# An antibody Fv against a DUF1858 domain-containing protein

The target is a DUF1858 domain-containing protein from Thermotogae.

Target sequence: MIEKITGQMALKQIIEMHSDLGEALSKMGFDTCCSKMSTLEDACKDKGKNLQLVLEKLNQIVDQLNLIESIEEKFKEKI

Starting Fv, numbered sequentially along each chain (H: marks heavy-chain residues, L: light-chain residues, and target residues have no prefix): VH: QVQLVQSGAEVKKPGSSVKVSCKASGGSFSNYALHWVRQAPGQGLEWIGRIQPADGDTNYNQKFKGRATITADKSTSTAYMELSSLRSEDTAVYYCARTLLPGGIAIKYWGQGTLVTVSS VL: QIQLTQSPSSLSASVGDRVTITCSASSSVEYIYWYQQKPGKAPKAWIYYTYILASGVPSRFSGSGSGTDYTLTISSLQPEDFATYYCQQLDYNPGTFGGGTKVEIK

The two are predicted to dock like this:
């Protein structure tokens, strides 16, 4: 299970949690190349992004990945 | 970021073999199933088989009846698909594809494709 | 093995139209996966497990169905939706794909 993303997490940490999260950050205009140690909150401030909207989008991805994982665990038992 | 980079296009004669490589980067290699899928020109997608790199377990589409061999080298994070006794109908773009999640089923990540042309 | 039959094989529609693509399985499956493919490109994962949109897929797309009959629906077709769509089942070995549905924009 992938944990809920918070504003205190470093961009590098979020990118390493799952590639879909890195893709989403890049599409939102965050710098995802190189090792970034800035927090999501600070990166949002630097880019003029609303932190809560960004968190909502990222955590929707987390929720979907966790749903898929739970379905796959049950489906593997059946098949 | 997950990337699957495949070897370059190949031109082969009937009866020969081809070995296509798929190098994975941007994540763990061993824990994700890797599939091979092909697409003949103007046609749909056809599943060839899959490998679990952690233990080398494989499954194949019976249509390929021992002509296809899928392997993985964990030390280089590279999977291979070898197709022998090539025929003109084996002309296709060959894709590798990896699952979304570790130990998962759903397929998310695809290589760029490798065109294999079989002609006399 | 499971045969998946997609219908229609191709269609032309206008921007803003509602488009429905069907995928019929030769015997019951629990889940269908959908892929979008544009010319010269690899397929993209589009819908997992019948109804879960892959990351980045617009909300105008939806998936539904059960048993042998599954659909992909585009509520309001956009120019960027021009592509071929494939269904897949992974319930049974070998995993099989449908023949594809080509969507063309008028």
């Amino acid at each position: 299970m992938i944990e809920k993303i918070t504003g205190q997490m470093a961009l590098k940490q979020i990118i390493e949690m799952h590639s879909d999260l890195g893709e989403a950050l890049s599409k939102m205009g965050f710098d995802t190349c190189c090792s970034k140690m800035s927090t999501l909150e600070d990166a949002c401030k630097d880019k003029g992004k609303n932190l809560q909207l960004v968190l909502e989008k990222l955590n929707q991805i987390v929720d979907q990945l966790n749903l898929i994982e739970s379905i796959e665990e049950k489906f593997k038992e059946k098949i | 970021q997950v990337q699957l980079v495949q070897s370059g296009a190949e031109v082969k004669k009937p009866g020969s073999s081809v070995k296509v490589s798929c190098k994975a980067s941007g994540g763990s290699f061993s824990n994700y199933a890797l599939h091979w899928v092909r697409q003949a020109p103007g046609q749909g997608l056809e599943w060839i088989g899959r490998i679990q790199p952690a233990d080398g377990d494989t499954n194949y589409n019976q249509k390929f009846k021992g002509r296809a061999t899928i392997t993985a080298d964990k030390s280089t994070s590279t999977a291979y698909m070898e197709l022998s006794s090539l025929r003109s109908e084996d002309t296709a773009v060959y894709y590798c594809a990896r699952t979304l999640l570790p130990g998962g089923i759903a397929i998310k990540y695809w290589g760029q494709g490798t065109l294999v042309t079989v002609s006399s | 093995q499971i045969q998946l039959t997609q219908s229609p094989s191709s269609l032309s529609a206008s921007v803003g139209d509602r488009v429905t693509i069907t995928c019929s399985a030769s015997s019951s499956v629990e889940y269908i996966y959908w892929y979008q493919q544009k010319p010269g490109k690899a397929p993209k994962a589009w819908i997992y497990y019948t109804y879960i949109l892959a990351s980045g897929v617009p909300s105008r797309f939806s998936g539904s169905g059960s048993g042998t009959d599954y659909t992909l629906t585009i509520s309001s077709l956009q120019p960027e939706d021009f592509a071929t769509y494939y269904c897949q089942q992974l319930d049974y070995n070998p995993g099989t794909f449908g023949g594809g549905t080509k969507v063309e924009i008028k």

All structures and binding outcomes here are computed predictions, not measurements.

## Design 1

L:I52L alters a residue resting on Leu67 and Ile68, and L:S55Y replaces a serine that grazes Asp20 and Ile61. With these mutations, the binder likely ranks above the starting Fv, and it becomes the running best.

L:Leu52 keeps the same partners, while L:Tyr55 lies against Glu23, Ala24 and Ile61. The ring probably covers surface that serine cannot reach, although the two mutations are not tested separately.

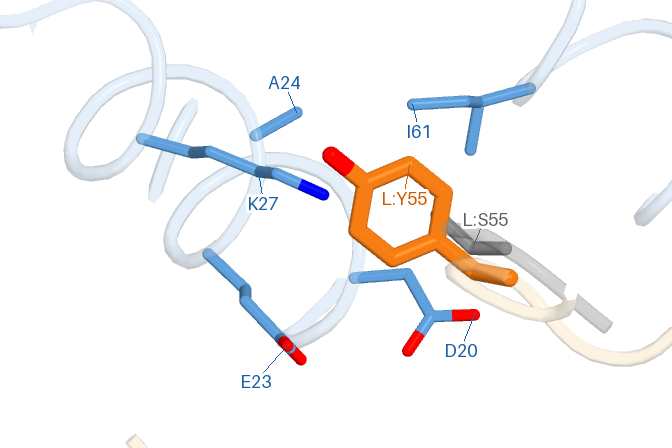
L:S55Y beside Asp20, Glu23, Ala24, Lys27 and Ile61, with the old side chain gray, the new one orange and target residues blue. Each close-up shows one of several predicted models, with close polar atoms joined by dashes; the discussion ignores those that don't recur across predictions.

## Design 2

H:L100F changes a leucine that touches Leu65 and Ile68 and hydrogen-bonds through its backbone to His18. L:L53W changes one with a backbone hydrogen bond to Gln64. Under this pair, predicted binding is far worse, and the running best stands.

No reliable complex emerges, so new contacts cannot be assigned. One or both aromatic side chains may be too bulky where the backbone approaches the target so closely.

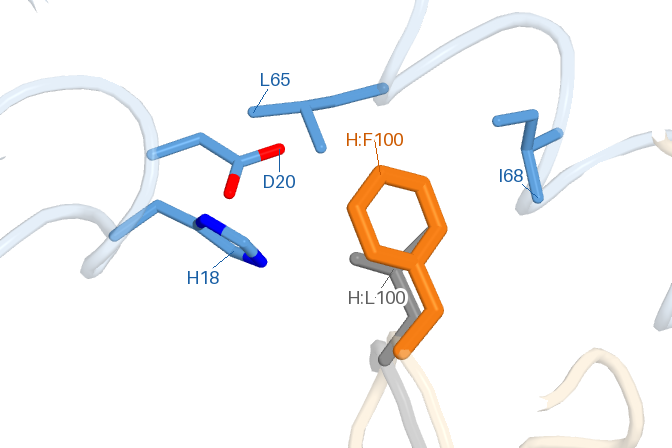
H:L100F with His18, Asp20, Leu65 and Ile68.

## Design 3

H:L100N and H:L101H replace leucines that together cover Leu65, Ile68 and Glu69. L:Y55R replaces the ring on Glu23, Ala24 and Ile61, and L:D91I changes a neighbour of Phe75. Predicted affinity falls sharply, and the mutations are discarded.

The binding geometry becomes uncertain. Placing polar groups against Leu65, Ile68 and Ile61 plausibly costs hydrophobic burial.

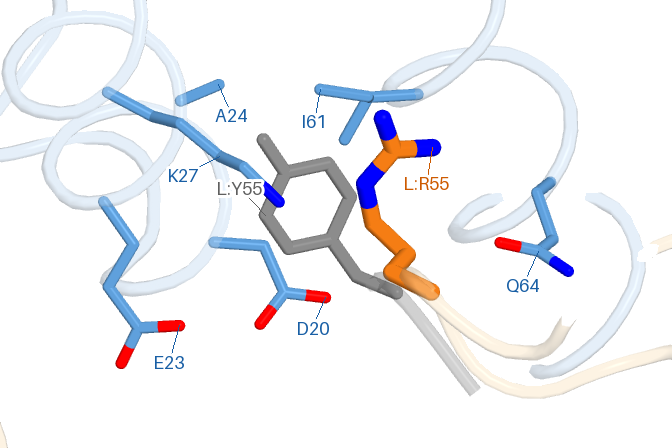
L:Y55R with Asp20, Glu23, Ala24, Lys27, Ile61 and Gln64.

## Design 4

H:I105L alters a residue that lies against Phe75 and Lys76 and makes a backbone hydrogen bond to Glu72. L:E30F replaces the salt-bridge partner of Lys78. With both mutations, the binder likely ranks below the running best, and neither is kept.

H:Leu105 holds Glu72 and Phe75 but loses Lys76. L:Phe30 meets Phe75, which L:Tyr49 no longer touches. The new aromatic contact seems a poor trade for the salt bridge and the original packing.

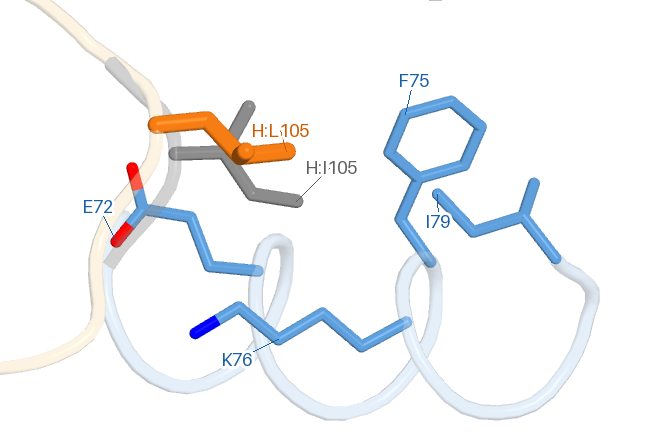
H:I105L with Glu72, Phe75, Lys76 and Ile79.

## Design 5

H:N31D changes a residue with no lasting target contact, and H:Y109T replaces a ring leaning on Ser19. Under these mutations, predicted binding is better, and both enter the running best.

Neither new residue engages the target steadily, and the backbone hydrogen bond from H:Val2 to Ser19 disappears. The contacts do not explain the gain.

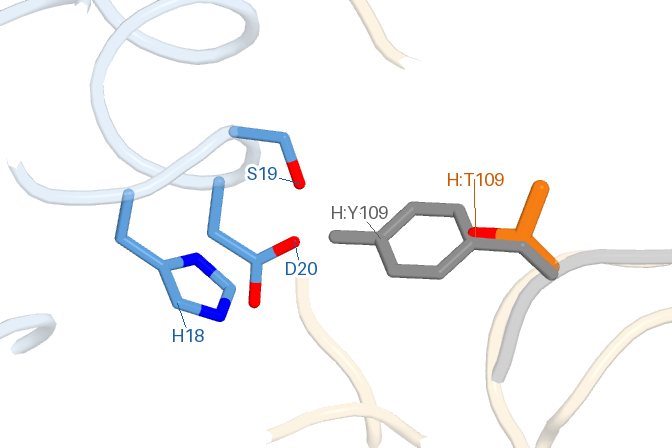
H:Y109T with His18, Ser19 and Asp20.

## Design 6

H:T109H and L:G95L alter two positions that lack a steady partner on the target. Predicted affinity is essentially flat, so the running best is unchanged.

H:His109 forms a hydrogen bond to Ser19, while L:Leu95 remains unengaged. Such a bond may bring little because it merely replaces bonds to water.

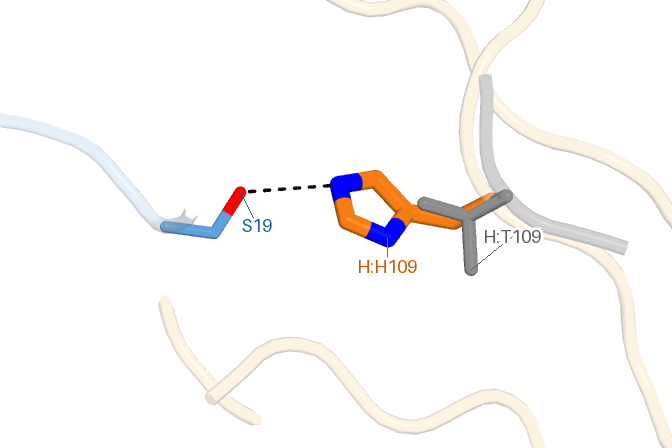
H:T109H with Ser19.

## Design 7

L:Y49N replaces a ring that spans Ile68, Ile71, Glu72 and Phe75 and hydrogen-bonds to Glu72, and L:E30L replaces the partner of Lys78. H:G104K alters a residue skimming Glu72 and Lys76, and L:Y33T one skimming Phe75. With this set, the binder likely ranks below the running best, which is retained.

L:Asn49 reaches only Ile71, and L:Leu30 trades the salt bridge for contact with Lys74 and Lys76. H:Lys104 touches Glu69 and Glu72 and forms a salt bridge with Glu73, while H:Trp47 and H:Arg50 pick up Ile79. Other CDR-H3 contacts with His18, Glu72 and Lys76 lapse. The peripheral gains apparently cannot repay the central losses.

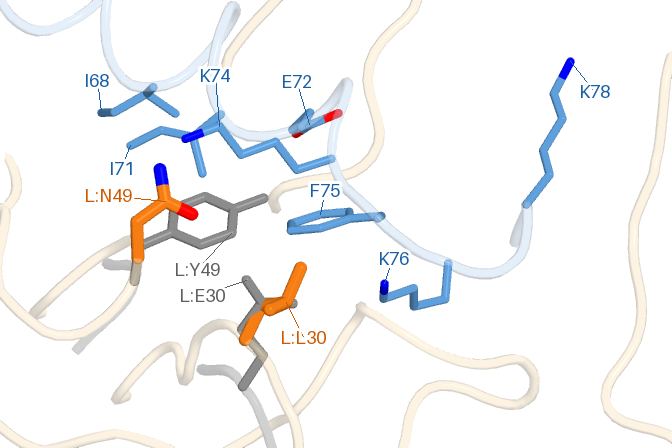
L:Y49N and L:E30L with Ile68, Ile71, Glu72, Lys74, Phe75, Lys76 and Lys78.

## Design 8

L:N93S and L:G95L change CDR-L3 residues that make no persistent contact with the target. Under this pair, predicted binding is about the same, and neither is adopted.

The new side chains find no partner either, which probably explains the tolerance.

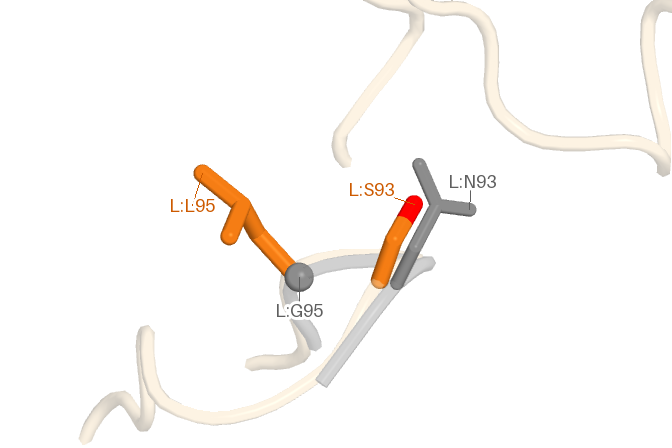
L:N93S and L:G95L, with no target residue near enough to be drawn.

## Design 9

H:T109H and L:G95L return at their unengaged positions. They are joined by L:L90K, where leucine brushes Phe75 and Ile79, and L:D91E, where aspartate rests on Phe75. Predicted affinity rises, and all four pass into the running best.

H:His109 bonds to Ser19, L:Leu95 stays unengaged, L:Lys90 grazes Ile79 and L:Glu91 keeps Phe75. Comparison with design 6 points to L:L90K, L:D91E or both. The longer glutamate might fit better along Phe75, but the contacts show no clear cause.

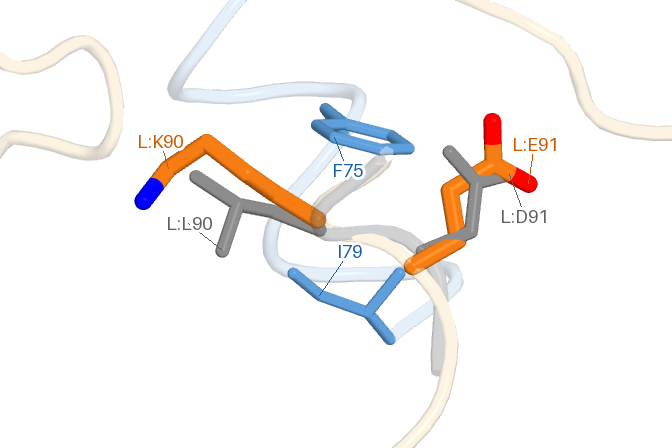
L:D91E and L:L90K with Phe75 and Ile79.

## Design 10

H:L101D changes the leucine on Ile68 and Glu69, H:G104A a glycine just reaching Glu72, and H:K108E the salt-bridge partner of Asp20. L:Y55F removes the hydroxyl from a ring now covering Asp20, Glu23, Ala24, Lys27 and Ile61. With these mutations, the binder likely ranks far below the running best, and they are dropped.

The Fv cannot be placed with confidence. Charge repulsion is a reasonable suspect, since the new carboxylates would face Glu69 and Asp20. The value of the tyrosine hydroxyl remains unknown.

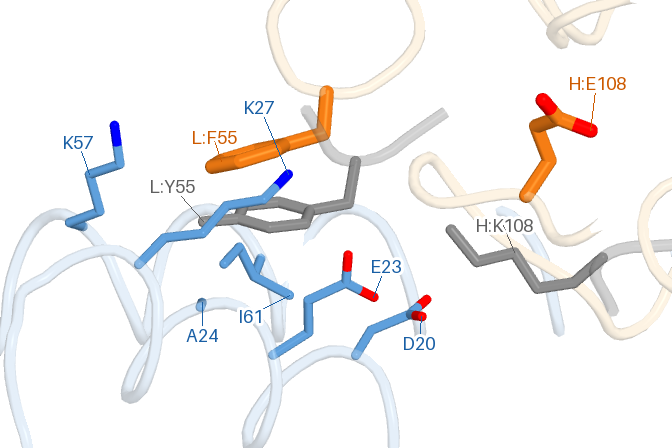
L:Y55F and H:K108E with Asp20, Glu23, Ala24, Lys27, Lys57 and Ile61.

## Design 11

H:L101Y alters the contact with Ile68 and Glu69, and L:E30R reverses the charge paired with Lys78. L:Y33N changes a marginal neighbour of Phe75, and L:Y55R replaces the ring over Ala24, Ile61 and their surroundings. Under this set, predicted binding is far worse, leaving the running best in place.

There is no dependable structure to inspect. The arginines may be repelled by Lys78 and Lys27, and tyrosine may fit poorly in the space H:Leu101 fills.

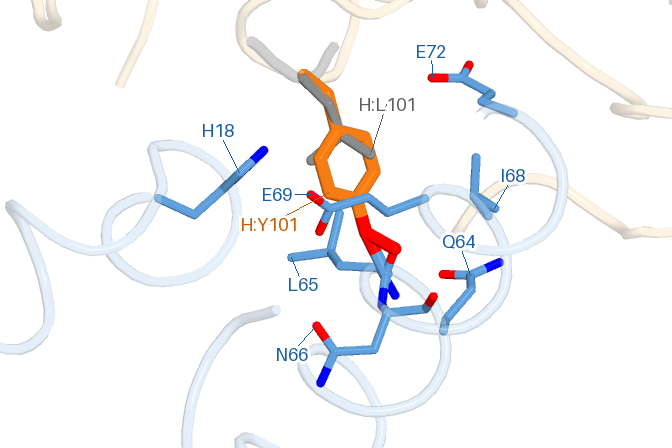
H:L101Y with nearby target residues, including Leu65, Ile68, Glu69 and Glu72.

## Design 12

L:L52M replaces the leucine on Leu67 and Ile68, and L:A54Q extends a residue in slight contact with Gln64. Predicted affinity goes down, and the pair is set aside.

L:Met52 keeps both partners. L:Gln54 gains a hydrogen bond to Asp20, but L:Tyr55 loses its contact there. Glutamine may disturb the neighbouring ring, or the flexible methionine may cost more to immobilize.

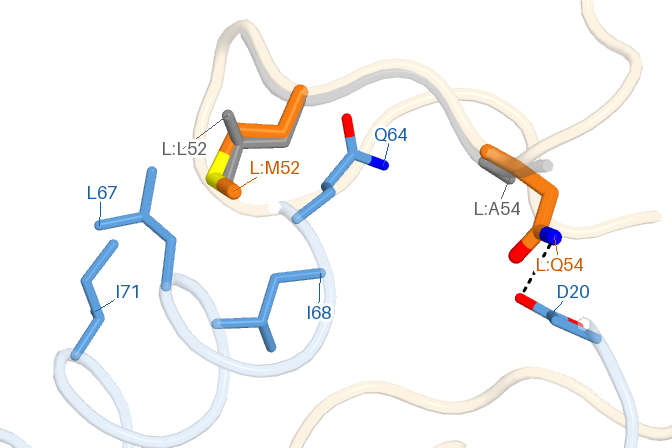
L:L52M and L:A54Q with Asp20, Gln64, Leu67, Ile68 and Ile71.

## Design 13

H:I105E changes the isoleucine lying on Glu72, Phe75 and Lys76. Three reversions accompany it: H:H109Y at the bond to Ser19, L:L52I at Leu67 and Ile68, and L:Y55S at the patch around Ala24 and Ile61. With these mutations, the binder likely ranks far below the running best, and none is carried forward.

H:Glu105 retains only the backbone bond to Glu72, L:Ser55 hardly reaches Asp20 and Ile61, and L:Tyr31 loses Phe75. H:Tyr109 bonds to Asp20 and L:Ile52 adds Gln64. Lost packing at two sites, together with an acid beside Glu72, probably outweighs these additions.

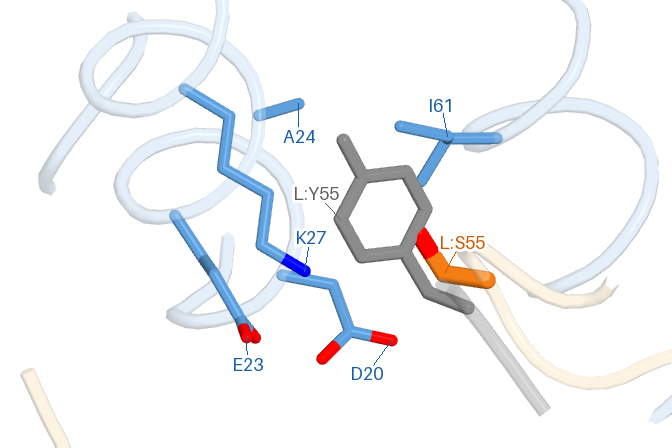
L:Y55S with Asp20, Glu23, Ala24, Lys27 and Ile61.

## Design 14

H:L101V shortens the side chain on Ile68 and Glu69, and H:I105G removes the one on Glu72, Phe75 and Lys76. L:Y55S takes the ring from the Ala24 patch, while H:A54S alters a residue without a steady partner. Under these mutations, predicted binding is far worse, and the running best holds.

No trustworthy arrangement of the complex is found. Shrinking three interface side chains at once presumably leaves too little buried surface.

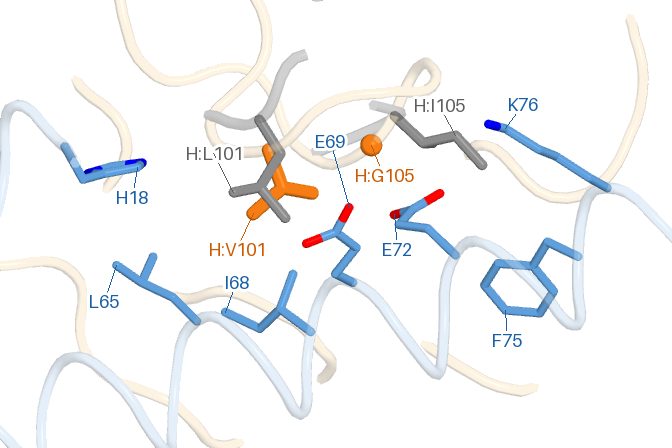
H:L101V and H:I105G with His18, Leu65, Ile68, Glu69, Glu72, Phe75 and Lys76.

## Design 15

H:G104S adds a small side chain at the edge of Glu72, and L:Y55S again replaces the ring spanning Asp20, Glu23, Ala24, Lys27 and Ile61. Predicted affinity drops steeply, and both mutations are discarded.

L:Ser55 keeps only Asp20. H:Ser104 hydrogen-bonds to Glu72, but H:Ile105 loses its packing there and H:Ala106 its backbone bond. L:Tyr31 also parts from Phe75. The result fits an important role for L:Tyr55, although a distorted CDR-H3 may share the cost.

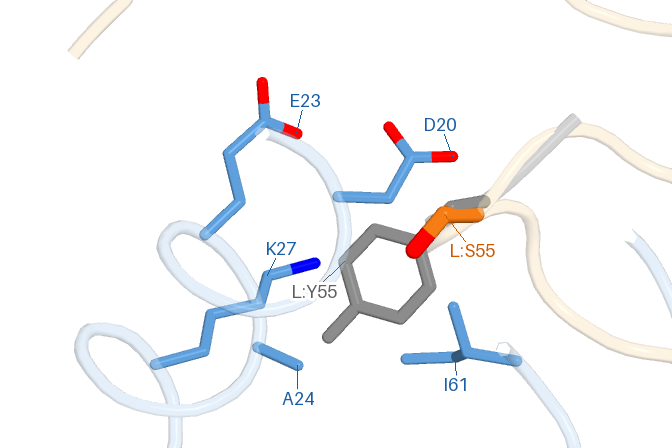
L:Y55S beside Asp20, Glu23, Ala24, Lys27 and Ile61.

## Design 16

H:G104Y replaces the glycine bordering Glu72, and L:Y55M the ring on the Ala24 patch. L:Y31F alters a contact with Ile71 and Phe75, and L:E91M another with Phe75. With this set, the binder likely ranks far below the running best, which stays as it is.

H:Tyr104 meets Glu72 and bonds to Glu73, L:Phe31 keeps its partners, and L:Met91 adds Lys78. However, L:Met55 misses Ala24 and Lys27, and H:Ile105 loses Phe75. Hydrophobicity alone may not substitute for a broad ring, and replacing the glycine may again unsettle the loop.

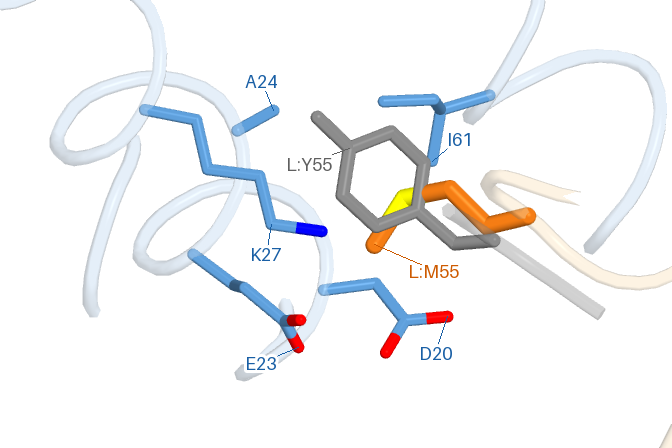
L:Y55M with Asp20, Glu23, Ala24, Lys27 and Ile61.

## Design 17

H:G103K changes a glycine whose backbone bonds to Lys76, and H:H109T replaces the histidine bonded to Ser19. Under this pair, predicted binding is largely unaffected, and the running best is kept.

H:Lys103 preserves the backbone bond, which seems not to require glycine. H:Thr109 gives up Ser19, supporting the inference from design 6 that this hydrogen bond adds little.

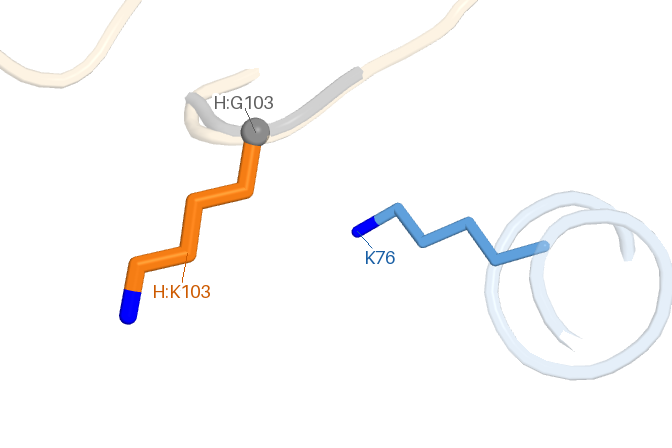
H:G103K with Lys76.

## The resulting Fv

The overall best is design 9, predicted to bind far better than the starting Fv. It carries H:N31D, H:Y109H, L:I52L, L:S55Y, L:L90K, L:D91E and L:G95L.

Final sequence: VH: QVQLVQSGAEVKKPGSSVKVSCKASGGSFSDYALHWVRQAPGQGLEWIGRIQPADGDTNYNQKFKGRATITADKSTSTAYMELSSLRSEDTAVYYCARTLLPGGIAIKHWGQGTLVTVSS VL: QIQLTQSPSSLSASVGDRVTITCSASSSVEYIYWYQQKPGKAPKAWIYYTYLLAYGVPSRFSGSGSGTDYTLTISSLQPEDFATYYCQQKEYNPLTFGGGTKVEIK

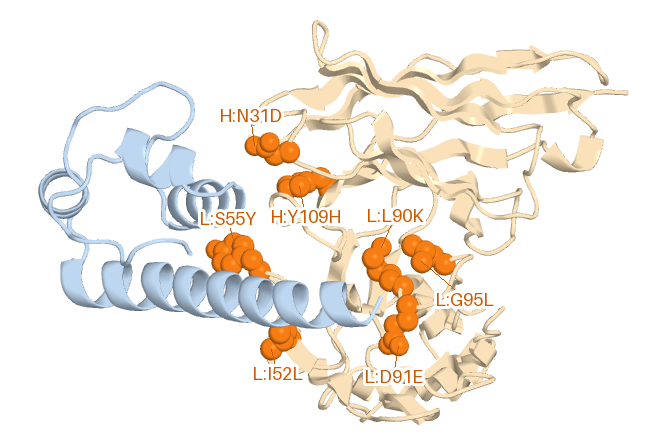
The whole final complex, with the target pale blue, the binder pale orange and side chains that differ from the start as orange spheres.

## What the target wants from a binder

The predictions favor nonpolar coverage of the helical face from Leu65 to Phe75. H:Leu100, H:Leu101, H:Ile105 and L:Leu52 supply branched aliphatic side chains, while L:Tyr31, L:Tyr48 and L:Tyr49 supply rings. They also favor L:Tyr55 across the patch around Ala24 and Ile61. Every design that replaces this tyrosine is predicted to bind far worse, though always with other mutations present.

Around this core, the favored designs pair H:Lys108 with Asp20 and L:Glu30 with Lys78, and keep the CDR-H3 backbone bonds to His18, Glu72 and Lys76. They retain H:Gly104 and appear to benefit from the combination of L:Lys90 and L:Glu91. Histidine and threonine serve about equally at H:109, and H:103, L:93 and L:95 seem tolerant of the substitutions tried.

The predictions disfavor sets of mutations that shrink the core aliphatic residues, make them aromatic or polar, or reverse the paired charges. An added hydrogen bond or salt bridge is not expected to help when it comes at the expense of established packing.